# Designing a minibinder against a DUF4325 domain-containing protein

The target was a bacterial DUF4325 domain-containing protein.

Target sequence: MRLNSMTVKISIASDFSRHPAGRVIADGPFSGESFRKKFLEPPIKNDKHITIDLDGTRGYGSSFLEEAFGGLIREGFLPERVKELITFKASDQSLIQEILEYIDDAGK

Starting binder: MKTPAEYYRELLEKGDRYQRVKNNPDRDPAELAEAAADLQGLMSAAELLVSADNPDYTDDERASIYFMLYYISLIRGDRERAARYYEEYERYA

Structure prediction before any mutation:
């Protein structure tokens, strides 16, 4: 069996916004819903591995992170599959733990 | 004295809290009033910070605070302030 070896590399700060904020698209152009729909759902639907670099922004709100990542589970992706496909890079390891909790909590 | 980075983080946190409380149909009215008041106070202080002609602040720091003021204005439903702050954000971005 031939596996897709290509990894999609995404820097939130460089590829999306240094100012991610808000939950839904009505909250502005750099909301969690906007990021999820544009950068996460397409590669995950195609079973591509994703590396997400979280560094370089001015910070993250809980609404942004929960909608971007917990929102994947609400869209029907399984938590364990999402965690298999996505690798996080961050200087602040507590940020990664927060995101993993949102993914797990959305599956309950 | 708070730095621009500290204002940014607090605005984001208080904005998220305000929105969470506002959108909760079972919310305690006192909690909503508190969240709104905390946010308004911080917005006023942040606006004062960035409106001053302080040569120590970079364009990027001003842009970041104006972006937060724009975001907060959007979630509060204040379209006139949101448009004004977005113009200021673009000026320094």
């Amino acid at each position: 069996m031939r596996l897709n070896s290509m990894t999609v590399k995404i820097s939130i700060a460089s590829d999306f916004s240094r100012h991610p904020a808000g939950r839904v698209i009505a909250d502005g152009p750099f909301s969690g819903e906007s990021f999820r729909k544009k950068f996460l759902e397409p590669p995950i639907k195609n079973d591509k591995h994703i590396t997400i670099d979280l560094d370089g922004t001015r910070g993250y709100g809980s609404s942004f992170l929960e909608e971007a990542f917990g929102g994947l589970i609400r869209e029907g992706f399984l938590p364990e599959r999402v965690k298999e496909l996505i690798t996080f890079k961050a200087s602040d390891q507590s940020l990664i733990q927060e995101i993993l909790e949102y993914i797990d909590d959305a599956g309950k | 004295m708070k730095t621009p980075a500290e204002y940014y983080r607090e605005l984001l946190e208080k904005g998220d809290r305000y929105q969470r409380v506002k959108n909760n149909p079972d919310r305690d009215p006192a909690e909503l009033a508190e969240a709104a008041a905390d946010l308004q106070g911080l917005m006023s202080a942040a606006e004062l910070l960035v409106s001053a002609d302080n040569p120590d602040y970079t364009d990027d720091e001003r842009a970041s605070i104006y972006f937060m003021l724009y975001y907060i204005s959007l979630i509060r439903g204040d379209r006139e302030r949101a448009a004004r702050y977005y113009e200021e954000y673009e000026r320094y971005a």

All structures and binding outcomes here were predicted from models of the complex, not measured.

## Helix 1 and the target's His19 and Arg58

The mutant combining p.Tyr8Met, p.Asp16Glu and p.Glu61Asn was expected to be a far weaker binder than its parent, the starting design. Binder Tyr8 had rested against target His19 and Arg58, Asp16 had hydrogen-bonded to the backbone of target Ser62 and Ser63, and Glu61 had grazed Arg58. The mutant could not be placed reliably, and no single replacement could be blamed.

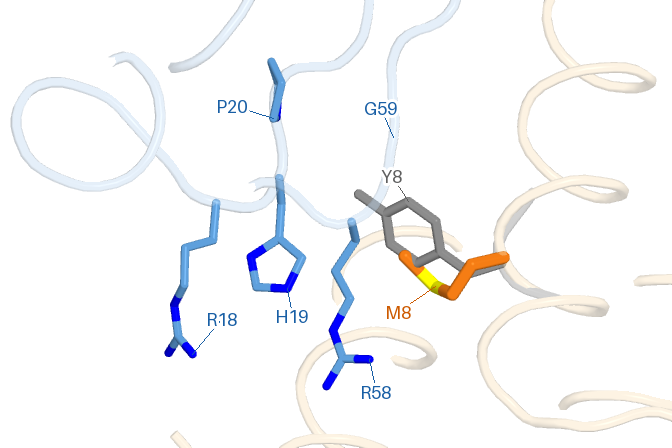
p.Tyr8Met overlaid on the parent's pose near target His19 and Arg58, with the old side chain gray, the new one orange and target residues blue. Dashes in these pictures mark polar contacts in a single prediction; a bond that most other predictions lack is treated as absent in the text.

With p.Tyr8Phe alone, predicted affinity fell sharply and the binding mode became uncertain. Phenylalanine lacks only the hydroxyl, and the tyrosine's packing on target His19 and Arg58 did not explain so large a loss.

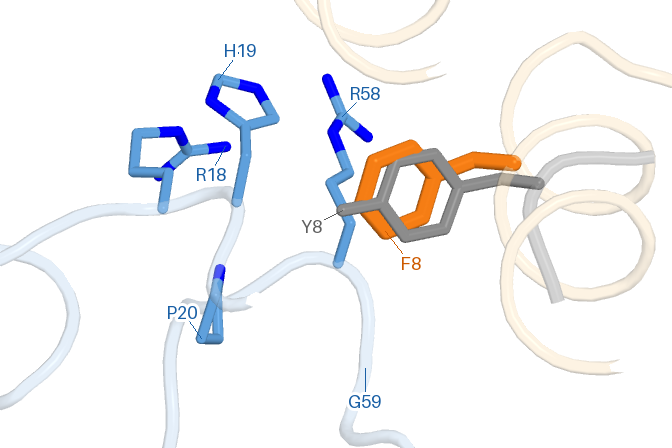
p.Tyr8Phe beside target His19, Pro20 and Arg58.

Together, p.Lys14Gly, p.Asp16Arg and p.Arg84Tyr were predicted to be strongly deleterious, leaving no dependable model. Of these binder positions, only Asp16 had held a steady contact. Arginine cannot accept hydrogen bonds from the target backbone as a carboxylate can, though glycine might also have loosened helix 1.

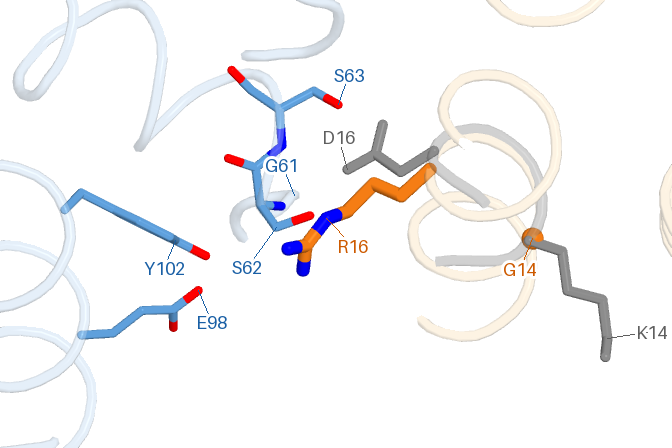
p.Asp16Arg and p.Lys14Gly overlaid on the parent's pose, with target Gly61, Ser62 and Ser63.

The pair p.Tyr8Trp and p.Asp60Tyr was predicted to destabilize the complex greatly. It enlarged the ring lying on target His19 and Arg58 and removed the binder charge that had formed salt bridges with Arg18 and Arg58. Without a trustworthy pose, the new contacts were unknown.

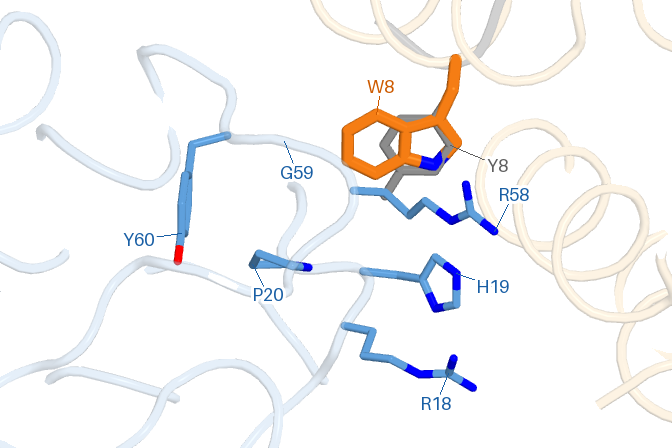
p.Tyr8Trp overlaid on the parent's pose near target Arg18, His19 and Arg58.

## Helices 1 and 3 along the target's loops

The replacement p.Ser64Thr was predicted to be beneficial, and this mutant became the parent. Serine had hydrogen-bonded to target His19 and Arg58, whereas threonine kept only the His19 bond. Binder Tyr8 gained a hydrogen bond to the target's Pro20 backbone, and Asp16 gained one to Ser63. Binder Leu12 traded target Gly61 for Gly59, and Ile75 lost Asp27. The added methyl may have seated the binder differently while the hydroxyl held His19.

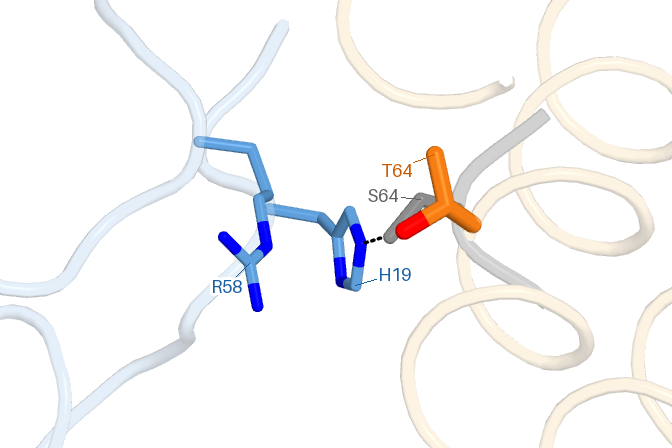
p.Ser64Thr with target His19 and Arg58.

Predicted affinity rose with p.Tyr8Phe, p.Gln19Asn and p.Leu74Gln, and all three were carried forward. Binder Phe8 still lay on target His19 and Arg58 but lost the Pro20 bond, while Asn19 only brushed Asp27, to which glutamine had hydrogen-bonded. Binder Gln74 kept leucine's packing on Asp27 and added a hydrogen bond to the target's Ala26 backbone. Binder Leu12 regained Gly61, and Ile75 regained Asp27. A polar amide plausibly suited this acidic edge, but its effect was not isolated. Phe8, costly in the starting design, was tolerated in this setting.

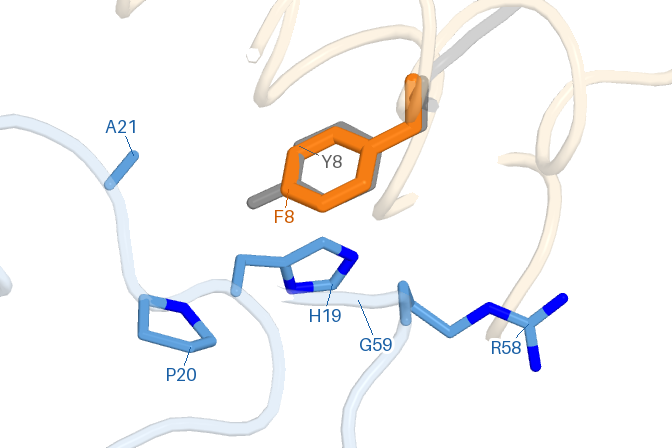
p.Tyr8Phe with target His19, Pro20, Ala21 and Arg58.

A mutant carrying p.Ala5Val, p.Asp60Pro and p.Tyr70Thr was expected to be a much weaker binder and had no settled pose. Binder Ala5 and Tyr70 had made only glancing contacts. Proline therefore seemed the likeliest cause, since it removed the salt bridges to target Arg18 and Arg58 and could disturb helix 3.

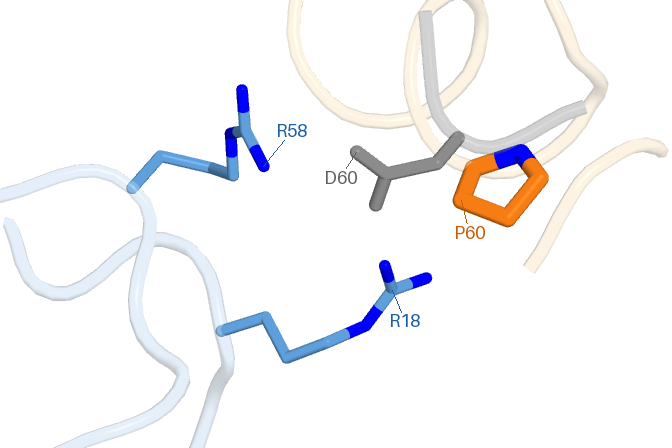
p.Asp60Pro overlaid on the parent's pose with target Arg18 and Arg58.

The combination of p.Ala5Ser, p.Leu12Phe and p.Tyr70Ser was predicted to be highly deleterious, and its placement was uncertain. Of the three binder residues, only Leu12 had packed closely, against target Ala21, Gly59, Tyr60 and Gly61. A rigid ring may have fitted poorly on this glycine-rich surface.

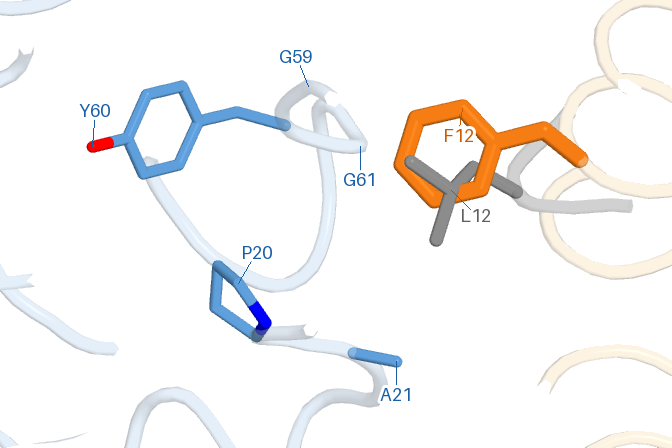
p.Leu12Phe near target Ala21, Gly59, Tyr60 and Gly61.

Predicted affinity dropped steeply with p.Leu12Tyr, p.Thr64Ile and p.Tyr89Ser, and no reliable complex emerged. Binder Thr64 and Tyr89 had each hydrogen-bonded to target His19 and packed against it. Isoleucine has no hydroxyl and serine has far less reach, so both bonds may have gone, while position 12 again received a bulky ring.

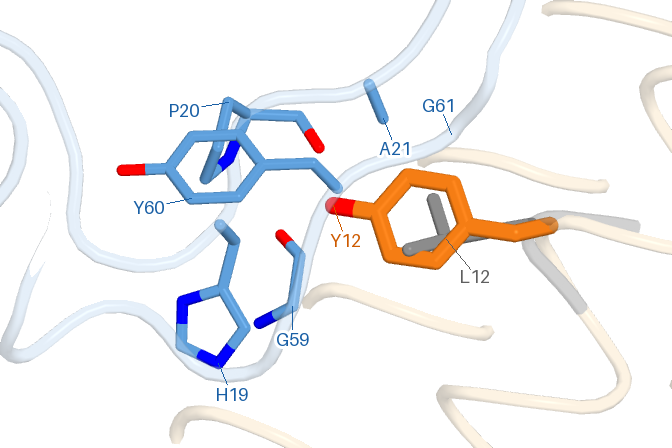
p.Leu12Tyr overlaid on the parent's pose near target Ala21, Gly59, Tyr60 and Gly61.

## Helix 3 from the target's Arg18 to Phe30

On its own, p.Thr64Leu was predicted to destabilize the complex severely. Leucine leaned on target Arg58 and gave up both the hydrogen bond and the packing with His19. Since serine and threonine had each bonded to that histidine, the site appeared to favor a small hydroxyl side chain.

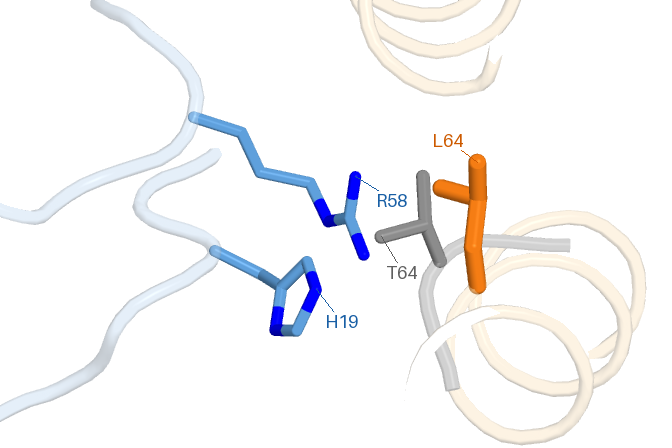
p.Thr64Leu with target His19 and Arg58.

The p.Tyr71Glu mutant was expected to be a far weaker binder, with no convincing pose. Binder Tyr71 had covered target Ala21, Gly22 and Asp27 and hydrogen-bonded to the Gly22 backbone. Glutamate probably lost that cover while bringing a negative charge close to Asp27.

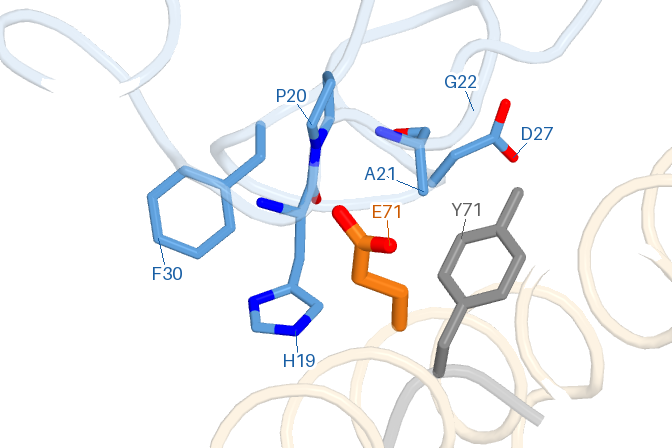
p.Tyr71Glu overlaid on the parent's pose near target Ala21, Gly22 and Asp27.

Introducing p.Phe67Trp, p.Tyr71Phe and p.Ala93Ile was predicted to be very deleterious and left the binding mode unresolved. Binder Phe67 had nestled against target His19, Ala21 and Phe30, where tryptophan may have been too large. Phe71 lacked the hydroxyl for bonding to Gly22, and Ala93 had only skimmed Arg18. These effects could not be separated.

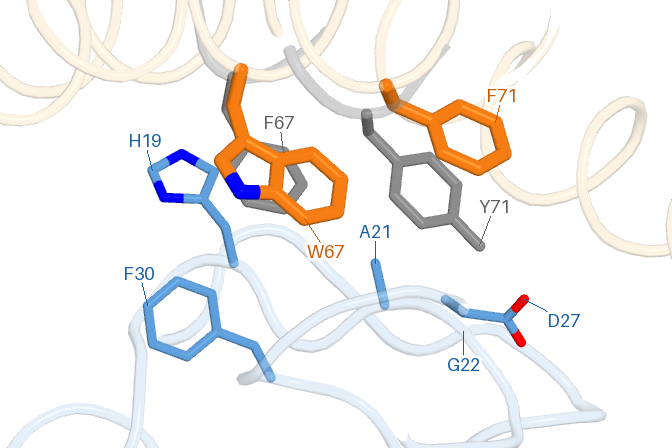
p.Phe67Trp and p.Tyr71Phe overlaid on the parent's pose near target His19, Ala21, Gly22 and Phe30.

Predicted affinity fell a long way with p.Asp60Tyr alone, and the binder could not be positioned with confidence. A neutral ring cannot reproduce aspartate's salt bridges to target Arg18 and Arg58, which suggested that this charge pairing was an anchor.

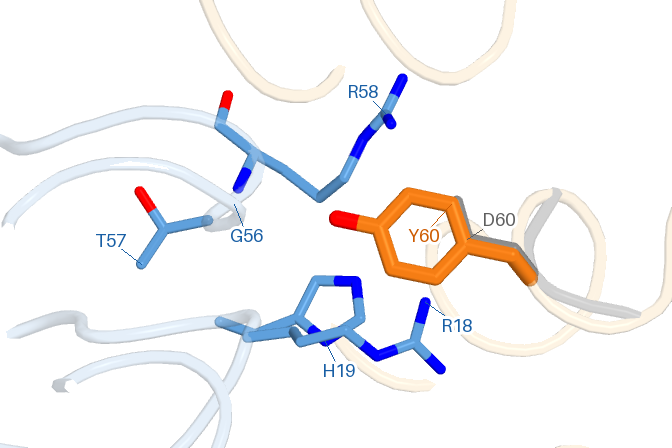
p.Asp60Tyr overlaid on the parent's pose with target Arg18 and Arg58.

## The Arg58 edge and the aromatic center

The pair p.Ala5Thr and p.Ala45Ile was predicted to stabilize the complex, giving a new parent. Binder Thr5 packed against target Arg58, which alanine had scarcely reached, and binder Arg9 gained a hydrogen bond to the Arg58 backbone. Position 45, in helix 2, had no lasting target contact before or after. Threonine was the more direct explanation, although an indirect contribution from isoleucine remained possible.

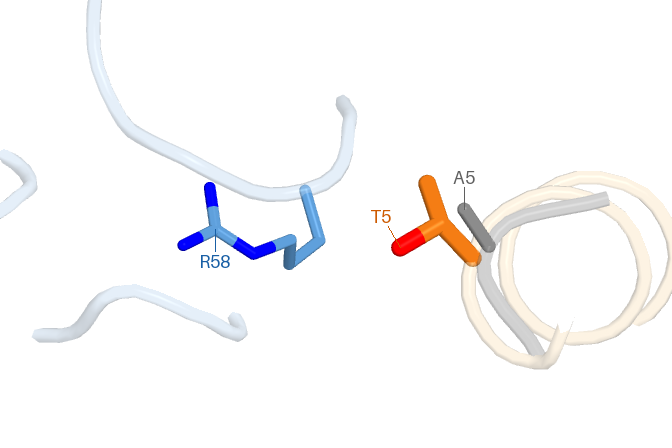
p.Ala5Thr beside target Arg58.

With p.Phe8Trp, p.Tyr71Trp and p.Tyr86Glu, the mutant was expected to be a much weaker binder. Binder Trp8 added target Ala21 to its contacts, Trp71 bonded to the backbone of Asp27 instead of Gly22, and Glu86 lost tyrosine's packing on Phe30. Binder Gln74 reached target Gly28 but lost its Ala26 bond, while Leu12 lost Gly61 and Phe67 lost Ala21. The larger rings may have displaced their neighbors, though uncovering Phe30 could also have mattered.

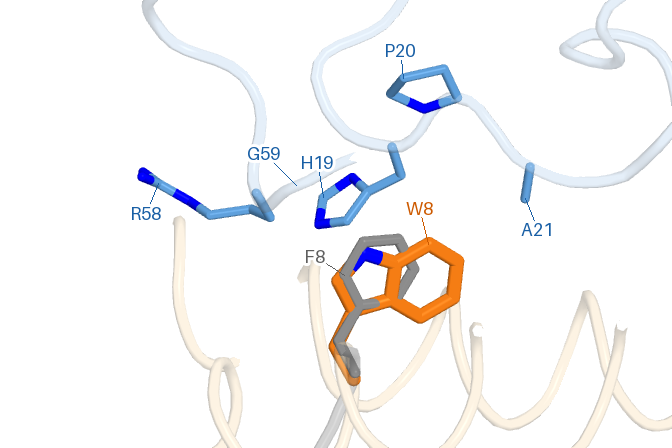
p.Phe8Trp with target His19, Ala21 and Arg58.

The single replacement p.Phe67His was predicted to be strongly deleterious and gave no credible pose. Histidine is smaller and more polar than phenylalanine, so it probably made a poor partner for the patch formed by target His19, Ala21 and Phe30.

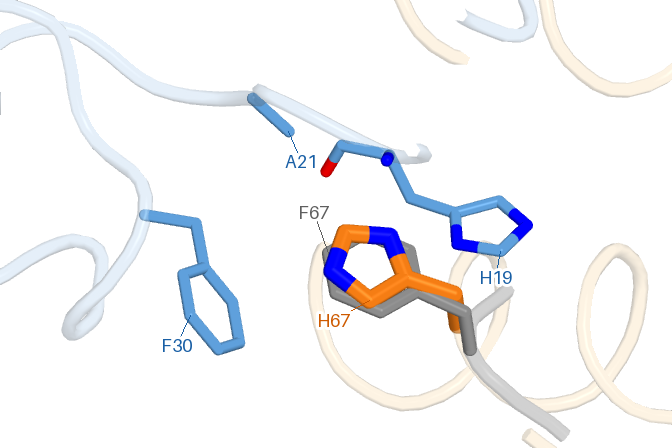
p.Phe67His near target His19, Ala21 and Phe30.

## Helix 1 and the target's Gly59 to Ser63

Predicted affinity fell with p.Asp16Thr. Threonine kept a hydrogen bond to target Ser63 but lost aspartate's packing there and its bonds to the Ser62 and Ser63 backbone. Those residues begin a helix, where exposed backbone NH groups generally suit a carboxylate better than a lone hydroxyl.

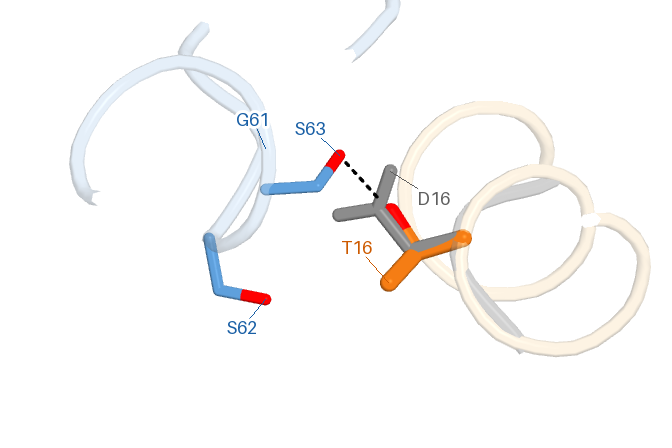
p.Asp16Thr with target Gly61, Ser62 and Ser63.

Combined, p.Leu12Phe, p.Ala63Ile and p.Tyr71Phe were predicted to destabilize the complex considerably. Binder Phe12 stayed on target Gly59, Tyr60 and Gly61 but lost Ala21. Binder Ile63, like alanine, made only faint contact, and Phe71 touched target Asp27 but lost the Gly22 hydrogen bond. The unchanged binder Asp16 lost its backbone bonds and its packing on Ser63, perhaps because the nearby ring shifted helix 1.

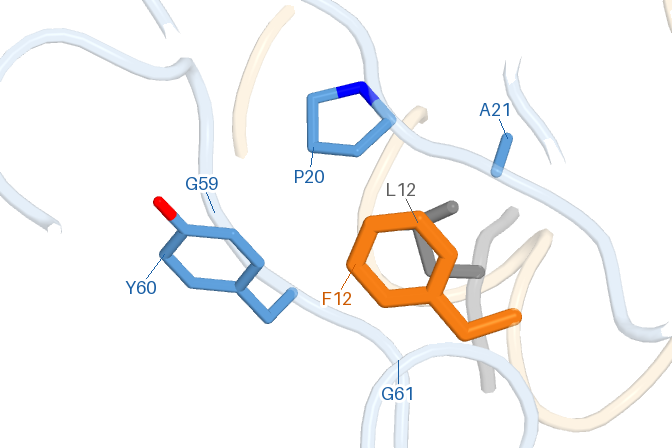
p.Leu12Phe with target Ala21, Gly59, Tyr60 and Gly61.

## The overall interface

The best design carried p.Ala5Thr, p.Tyr8Phe, p.Gln19Asn, p.Ala45Ile, p.Ser64Thr and p.Leu74Gln. It was expected to be a far stronger binder than the starting design, and its interface was modeled with confidence.

Final binder: MKTPTEYFRELLEKGDRYNRVKNNPDRDPAELAEAAADLQGLMSIAELLVSADNPDYTDDERATIYFMLYYISQIRGDRERAARYYEEYERYA

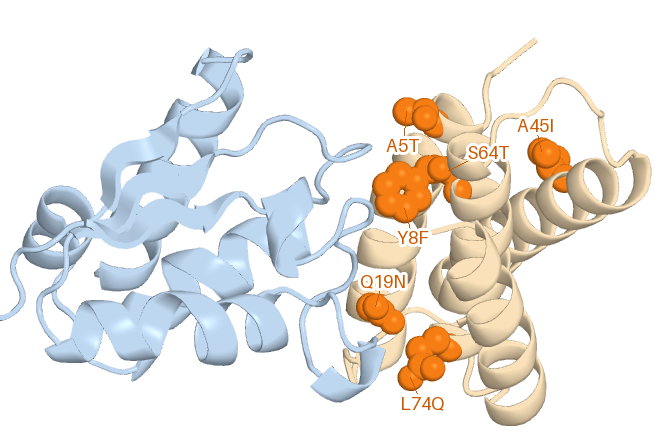
The final complex, with the target pale blue, the binder pale orange and side chains that differ from the start as orange spheres.

The predictions favored two carboxylates on the binder: Asp60 paired with target Arg18 and Arg58, and Asp16 against the backbone of Ser62 and Ser63. Around target His19, they favored a small hydroxyl residue at binder position 64, preferably threonine, and a nonpolar Phe67 that also reached Ala21 and Phe30. Binder Tyr71 suited the target's Ala21 and Gly22, offering both a ring and a backbone hydrogen bond.

Support for the other positions came from combined replacements. Binder Phe8 and Leu12 lay along the target's loops, Thr5 met Arg58, and Tyr86 and Tyr89 covered Phe30 and His19, respectively. At the edge, binder Gln74 bonded to the target's Ala26 backbone, and Asn19 bonded to Asp27 in the final model.

The predictions disfavored losing either carboxylate, or placing leucine at binder position 64, histidine at 67 or glutamate at 71. Every mutant with tryptophan at 8, 67 or 71, or an aromatic ring at 12, also fared badly, though always alongside other replacements.